Designing a minibinder for a thyroglobulin type-1 domain-containing protein

The target is a thyroglobulin type-1 domain-containing protein from Oikopleura dioica, or possibly one domain of it. Its site combines largely nonpolar helical surfaces with neighboring strands and loops.

Target sequence: MKVFPLFSITEDRSCSFQLDKYNLGLSAAKFAPLCQISDAALWEEKQCGDMMCTCVDTITGLPSDPPRYGRVADKEKLKCSGTPCLDELAKNSKLAAEWIDEGIVDLPFIPICTTTGYYHAVQSEPNLGLFCTGPNGEYQRPIVEDVANSVTFCQNYYVSQQWRQLVQ

Starting binder, 79 residues: MDERLKKLLSKSSRLPILFELVERKKKKEKGIDPEEKKKELIDALIEVFNKYKNQSEEVIELALHIIIQEHIINLAKIR

Backbone model:
Amino acid sequence: MKVFPLFSITEDRSCSFQLDKYNLGLSAAKFAPLCQISDAALWEEKQCGDMMCTCVDTITGLPSDPPRYGRVADKEKLKCSGTPCLDELAKNSKLAAEWIDEGIVDLPFIPICTTTGYYHAVQSEPNLGLFCTGPNGEYQRPIVEDVANSVTFCQNYYVSQQWRQLVQ
Amino acid sequence: MDERLKKLLSKSSRLPILFELVERKKKKEKGIDPEEKKKELIDALIEVFNKYKNQSEEVIELALHIIIQEHIINLAKIR
């Protein structure tokens, strides 16, 4: 017996189709889809508006889950794959060991990473205290809340600001 | 030690770094007892866990990492 989903809603999510919709004024998106030069059916992995870029699935154009964003000025820093926090952690723990061997009384930044290898929304650094970061480690704002409230504070800040404008 | 705490510490990104740095600092400074430093950290982690144990796992992990960070910083300042 074959079982098919009853709720398979299929709109063509190819970038070229969505760009045509946009150019005809039939899209809710505020910005034109950016399609790959080599295959216009595929989305560029970084979709950008005036101020923010977000990582998207190159086949569907839908935002990544969890969301990954950065400011347009930081587009080259935005990583849409890999484990950027774990990479920095590995680099900076090696540097910390070298500084101890050399007798340096200081430390590099040691980030807090999620299990997927991205930055935790809240970071701690001696000179900055607690602060909110983006998924790629971008400093966002200081936190004056206690630890228990800081995670929700930083998560609500991101949700309220960013990604809904780029791809609808 | 609480089994939840053990599981959280086994996943910590900063704890292995601190233990390695303690051993390296021992080689540079005669006055450092690595077992004493590790015990001080474990006692602090237990205290912080008990304070936040009714919070979300994300909050507990953040609080544990903050304490580990403080111990790394203090270790680096020892001459």

The binder's second helix lies along target Leu89, Ala96 and Ile100, while its fourth runs past target Val147, Val122 and Leu107. All structures and binding effects here are computed predictions, not laboratory measurements. Each round makes substitutions in the parent sequence, meaning the best binder so far.

Problem: What does p.Leu21Tyr do in the binder's second helix?

Solution: Predicted binding is reduced. Leucine rests against target Ala96, Ala97 and Ile100. Tyrosine keeps Ile100 and reaches target Leu107 but leaves both alanines, suggesting that a broad ring fits this helical surface poorly.

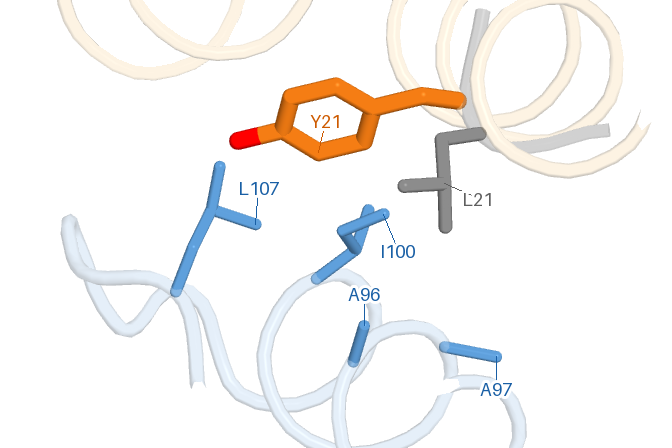
The p.Leu21Tyr substitution, with the old side chain gray, the new orange, and target Ala96, Ala97, Ile100 and Leu107 blue. Only one of the repeated predictions is pictured each time, with dashes for its possible hydrogen bonds; a bond that most other predictions lack is treated as absent in the text.

Problem: How do p.Leu62Glu in the fourth helix and p.Lys77Asp in the tail fare?

Solution: They come out far behind in the prediction. Leucine had contacted target Val122 and Val147, and lysine target Val105; now the binder cannot be placed reliably. Burying a charge between valines is a plausible cause, though neither substitution is tested alone.

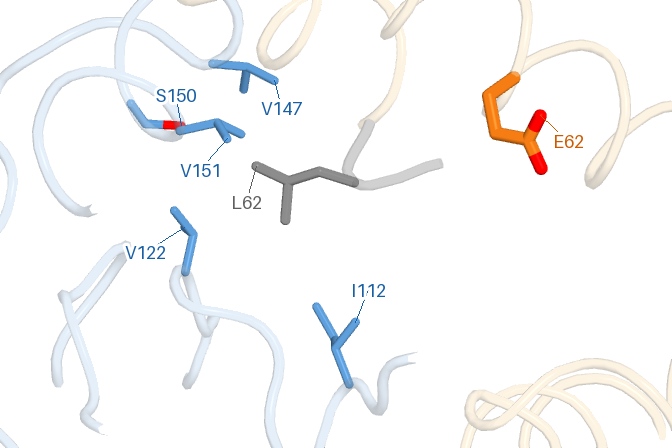
The p.Leu62Glu variant overlaid on the earlier pose, near target Val122 and Val147.

Problem: What about p.Arg14Ser in the second helix with p.His65Phe in the fourth?

Solution: Predicted affinity increases, and this becomes the parent sequence. Serine gives up arginine's hydrogen bond to the target Ile110 backbone and only grazes target Leu89 and Pro111. Phenylalanine keeps histidine's contact with target Ile112 and may suit that nonpolar partner better, but the credit belongs to the pair.

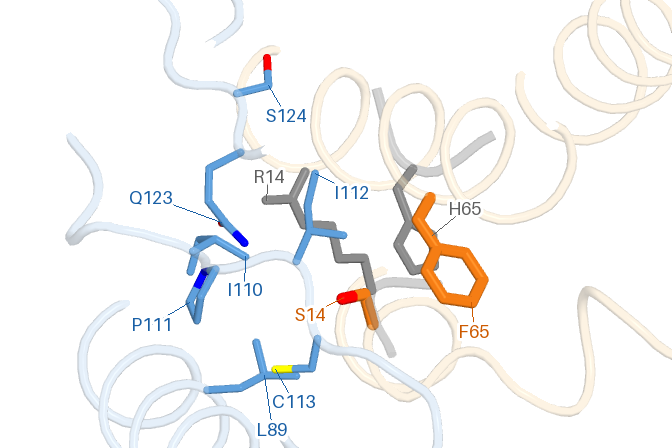
Substitutions p.Arg14Ser and p.His65Phe with target Leu89, Ile110, Pro111 and Ile112.

Problem: What follows from p.Lys11Pro in the first helix together with p.Leu62Lys?

Solution: The calculation strongly disfavors them and finds no dependable binding arrangement. Binder Lys11 had touched target Thr115, and binder Leu62 target Ile112, His120, Val122 and Val147. Proline may disturb the helix, but both charges at position 62 have now accompanied large losses.

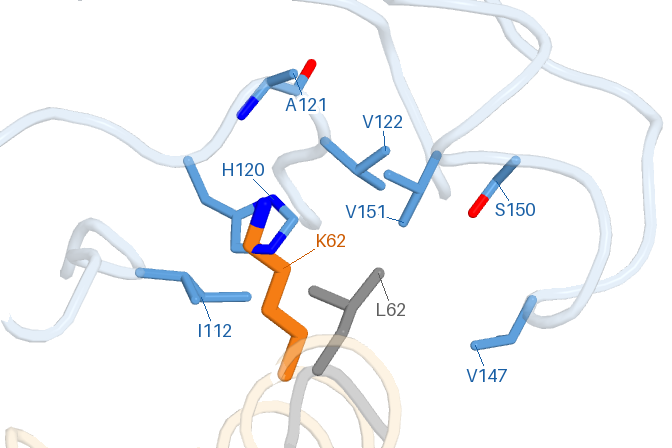
The p.Leu62Lys variant overlaid on the earlier pose, near target His120, Val122 and Val147.

Problem: Does p.Ser14Tyr, with p.Ile73Val in the fourth helix, change anything?

Solution: Predicted binding is unchanged, so the parent sequence stays. Tyrosine lies against target Leu89 and Ile110 and hydrogen bonds to the backbone of Pro111 and Cys113, while valine retains target Leu107 and Pro126. Added contacts need not bring a gain.

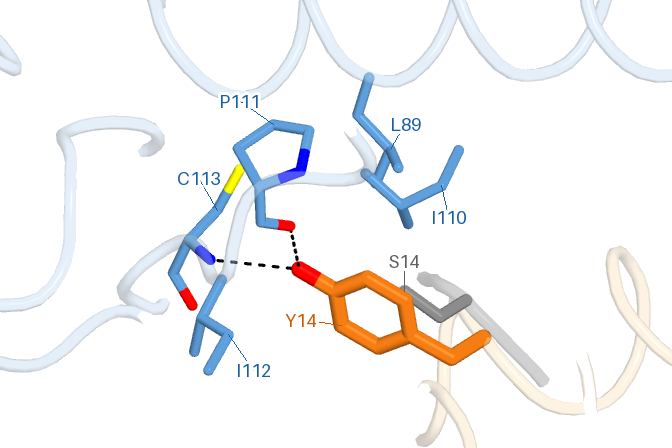
Substitution p.Ser14Tyr beside target Leu89, Ile110, Pro111 and Cys113.

Problem: How does the fourth helix take p.Glu58Phe and p.Ala63Thr?

Solution: Predicted affinity decreases sharply. Phenylalanine still meets target Val151 but cannot make glutamate's hydrogen bond to target Gln155. Threonine presses on target Val147, which alanine only brushed, and binder Tyr52 loses its contact there. Lost polarity or crowding could be responsible.

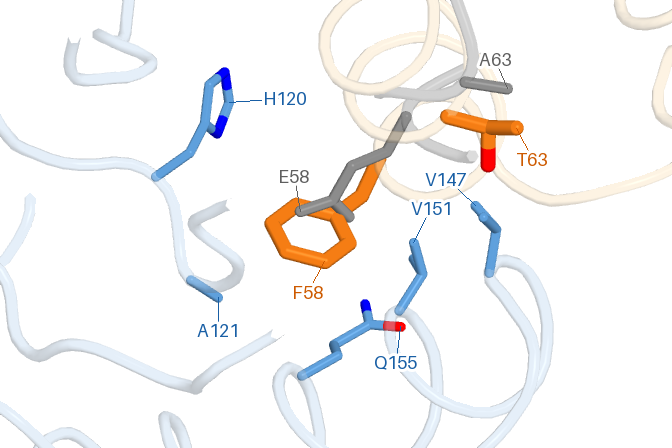
Substitutions p.Glu58Phe and p.Ala63Thr with target Val147, Val151 and Gln155.

Problem: What does p.Lys77Pro do in the tail?

Solution: It comes out ahead in the prediction and is carried forward. Lysine scarcely reached target Val105, and proline has no lasting partner. Elsewhere, binder Ser14 gains hydrogen bonds to the backbone of target Pro111 and Cys113, and binder Leu18 meets target Ile110. Local contacts do not explain the gain.

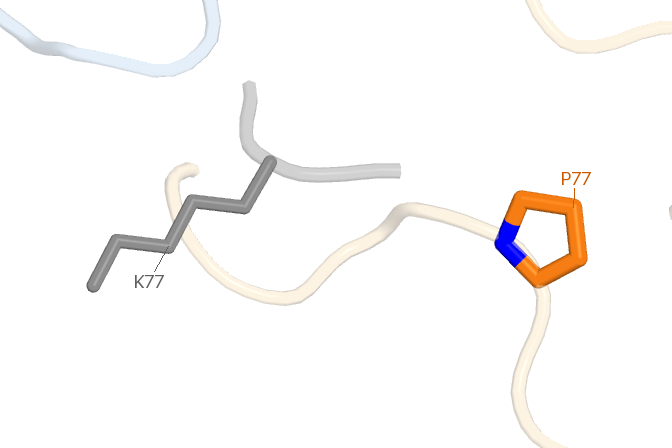
Substitution p.Lys77Pro, with the old binder overlaid on the new pose and no target residue near enough to draw.

Problem: What happens with p.Leu18Tyr in the second helix plus p.Leu62Ile?

Solution: Predicted binding is greatly reduced, and the binder shifts. Tyrosine loses leucine's hold on target Ile110, while isoleucine trades target Val122 and Val147 for His120 and Val151. The ring may not fit, although this round cannot separate the two effects.

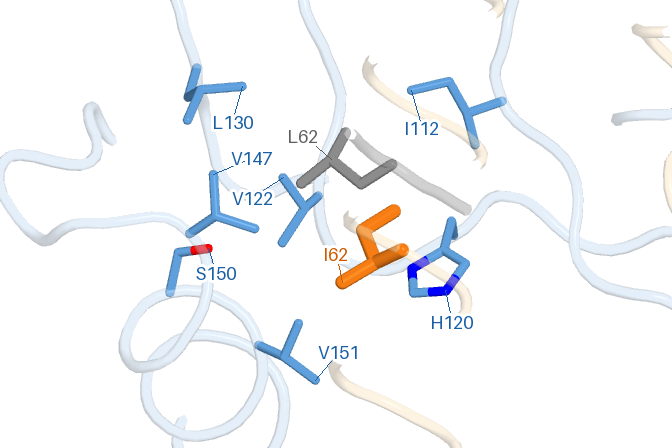
Substitution p.Leu62Ile among target His120, Val122, Val147 and Val151.

Problem: Where do p.Arg24Asn in the second helix and p.Val59Tyr in the fourth leave the design?

Solution: It comes out behind in the prediction. Short, neutral asparagine cannot keep arginine's salt bridge to target Asp101, though binder Lys28 forms one instead. Tyrosine keeps target Val151 but exchanges nonpolar Val147 for Asn149. Either change could be costly.

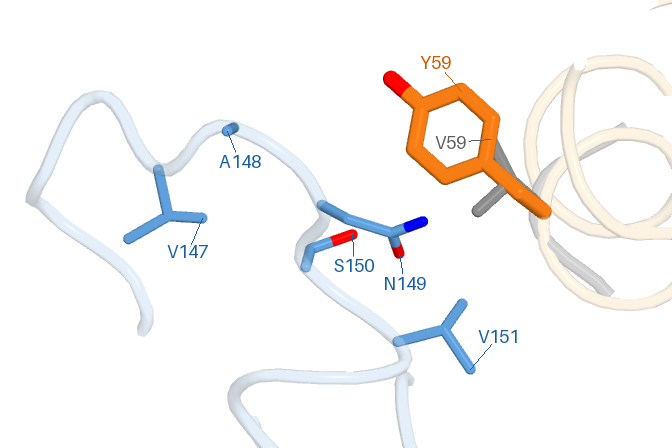
Substitution p.Val59Tyr near target Val147, Asn149 and Val151.

Problem: What is the effect of p.Ala76Leu in the tail?

Solution: The calculation is indifferent, and alanine stays. Leucine reaches target Val105 and Asp106 where alanine had no stable contact, but binder Glu58 loses hydrogen bonds to target His120 and Ala121, perhaps offsetting this.

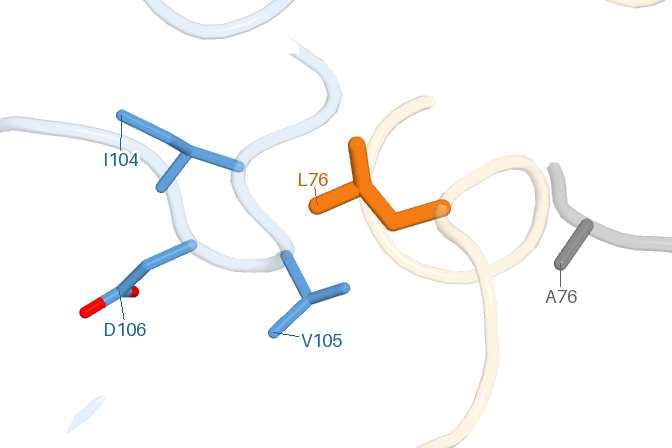
Substitution p.Ala76Leu near target Val105 and Asp106, with the old binder overlaid on the new pose.

Problem: How do p.Leu18Trp and p.Val59Ile fare together?

Solution: They are expected to hurt considerably. Tryptophan loses target Ile110, and isoleucine moves from target Val147 to Ala148 while keeping Val151. Two aromatic replacements of binder Leu18 now coincide with large losses, hinting at limited room.

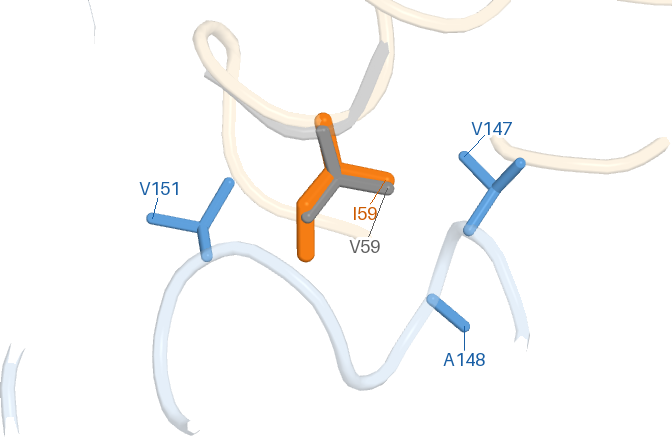
Substitution p.Val59Ile beside target Val147, Ala148 and Val151.

Problem: What comes of p.Ile17Val in the second helix and p.Gln69Arg in the fourth?

Solution: Predicted binding is improved, and both enter the parent sequence. Valine keeps target Leu89 and adds Ser93. Arginine preserves glutamine's hydrogen bonds to target Ser124 and its contact with Pro126, and also lies along Ser124 and Glu125. Its length and positive charge may suit that acidic neighborhood, though valine could contribute too.

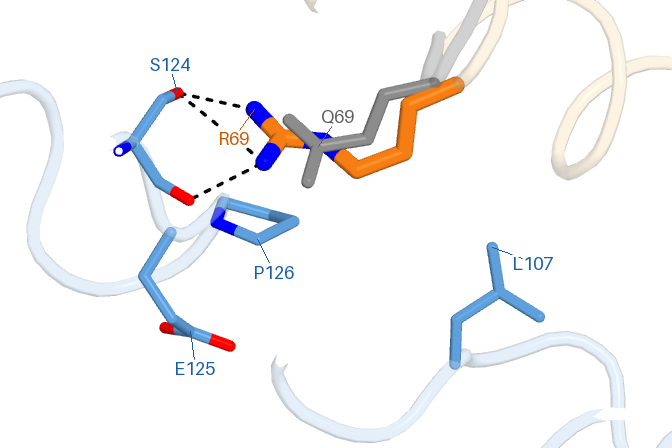
Substitution p.Gln69Arg with target Ser124, Glu125 and Pro126.

Problem: What if p.Leu62Ile is paired with p.Leu21Ala?

Solution: Predicted affinity holds about level, and neither is kept. Alanine gives up target Ala96 and Ala97 and only skims Ile100, while isoleucine retains target Val122 and Val147. This tolerance points toward binder Tyr18 as the earlier difficulty, although the parent sequence has since changed.

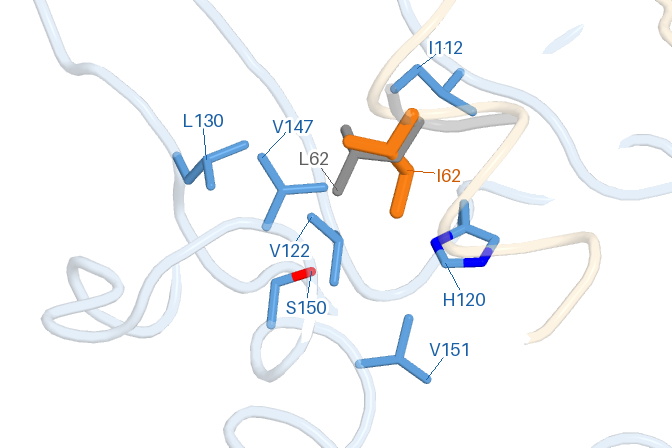
Substitution p.Leu62Ile near target Val122, Leu130 and Val147.

Problem: Do the loop substitutions p.Gln55Gly and p.Pro77Lys matter?

Solution: Predicted binding is essentially unchanged, and the parent sequence stands. Glutamine only brushed target Ala148, and neither new residue holds the target. The earlier benefit of binder Pro77 may therefore depend on context.

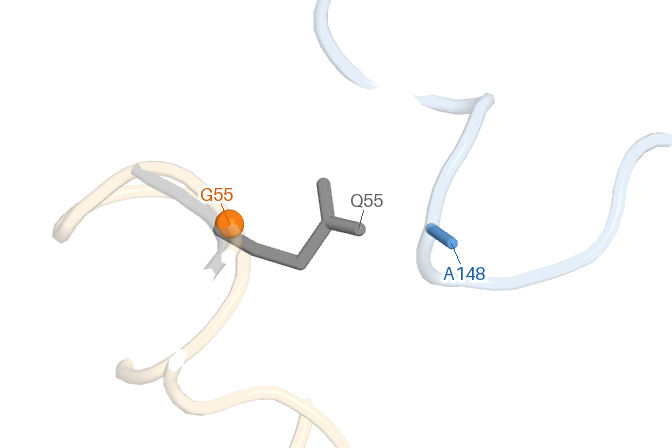
Substitution p.Gln55Gly beside target Ala148.

Problem: What about p.Val17Tyr with p.Ile72Trp in the fourth helix?

Solution: The pair is disfavored by the calculation. Tyrosine keeps target Leu89 and Ser93 and adds Ala90, but tryptophan loses isoleucine's contact with target Leu107. That lost nonpolar packing may outweigh the addition.

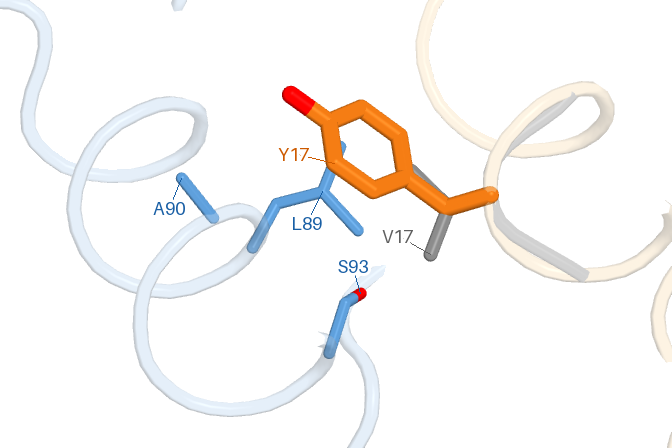
Substitution p.Val17Tyr with target Leu89, Ala90 and Ser93.

Problem: How does the binder respond to p.Leu21His plus p.Glu61Gln in the fourth helix?

Solution: Predicted affinity decreases. Histidine hydrogen bonds to target Ser93 but loses Ala97, and glutamine abandons glutamate's contact with target Ile112 and hydrogen bond to His120. A polar ring on a nonpolar patch, the missing bond, or both may explain it.

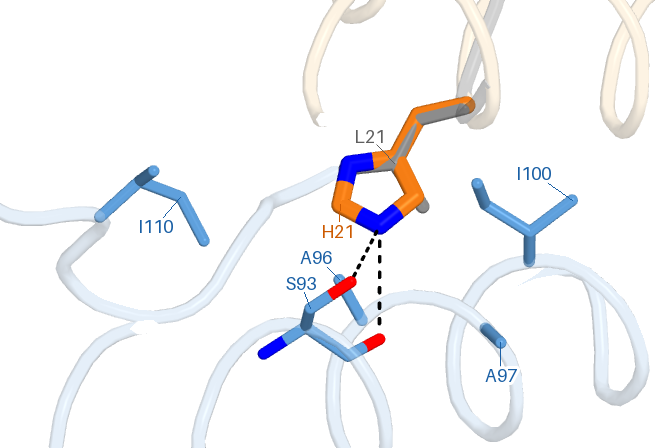
Substitution p.Leu21His near target Ser93, Ala96, Ala97 and Ile100.

Problem: What do p.Ser13Glu, in the loop before the second helix, and p.Ile72Val do?

Solution: They finish level in the prediction and are not adopted. Glutamate replaces serine's hydrogen bond to the target Thr114 backbone with a contact to Leu86, while the smaller valine still reaches target Leu107.

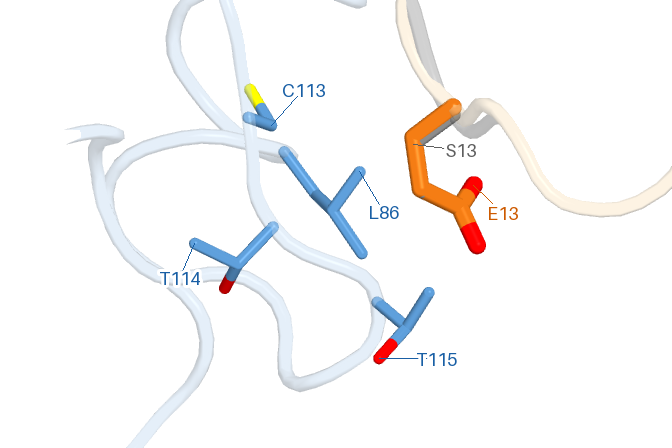
Substitution p.Ser13Glu with target Leu86 and Thr114.

Problem: What does p.Lys30Pro do in the loop after the second helix?

Solution: Predicted binding is unchanged, and lysine remains. Neither residue engages the target consistently, which probably accounts for the tolerance.

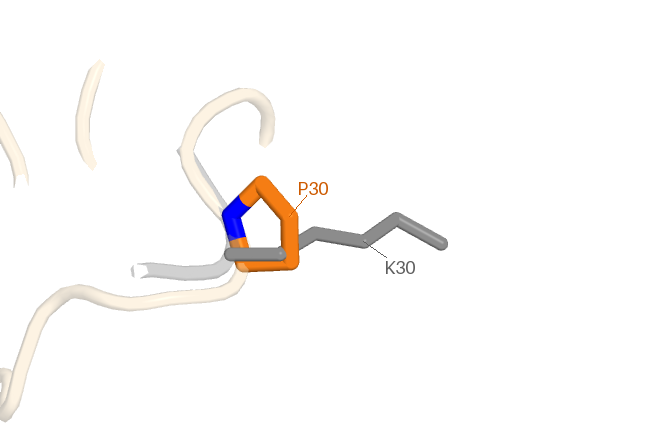
Substitution p.Lys30Pro, with no target residue close enough to show.

The best design carries p.Arg14Ser, p.Ile17Val, p.His65Phe, p.Gln69Arg and p.Lys77Pro. It comes out far ahead of the start in the prediction, with a confidently modelled interface.

Final sequence: MDERLKKLLSKSSSLPVLFELVERKKKKEKGIDPEEKKKELIDALIEVFNKYKNQSEEVIELALFIIIREHIINLAPIR

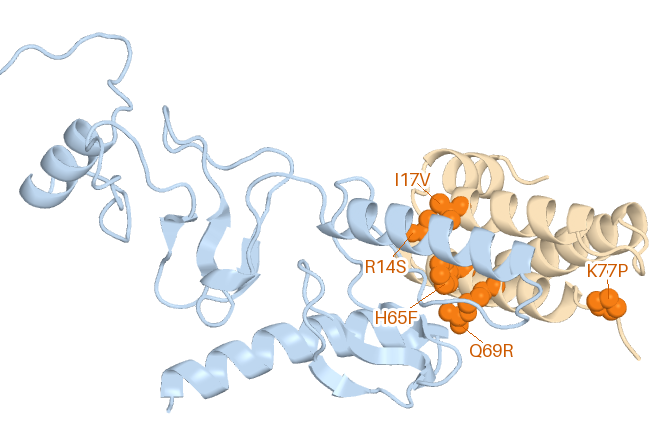
The final complex, with the target pale blue, the binder pale orange and side chains that differ from the start as orange spheres.

What, then, does this target want? The predictions favor aliphatic side chains of modest size on its nonpolar patches: binder Val17 and Leu21 along target Leu89 to Ile100, binder Val59 and Leu62 around target Val147, and binder Ile72 and Ile73 on target Leu107. An aromatic ring is accommodated at binder Phe65, over target Ile110 to Ile112.

Around that packing, the favored design places polar partners. Binder Ser13 and Ser14 bond to the target's loop backbone, binder Arg24 pairs with target Asp101, binder Glu61 with target His120, and binder Arg69 with target Ser124.

The predictions argue against charge at binder position 62 and bulky rings at 18, 21, 58, 59 and 72. Of those warnings, only tyrosine at 21 rests on a lone substitution; the rest are inferred from pairs.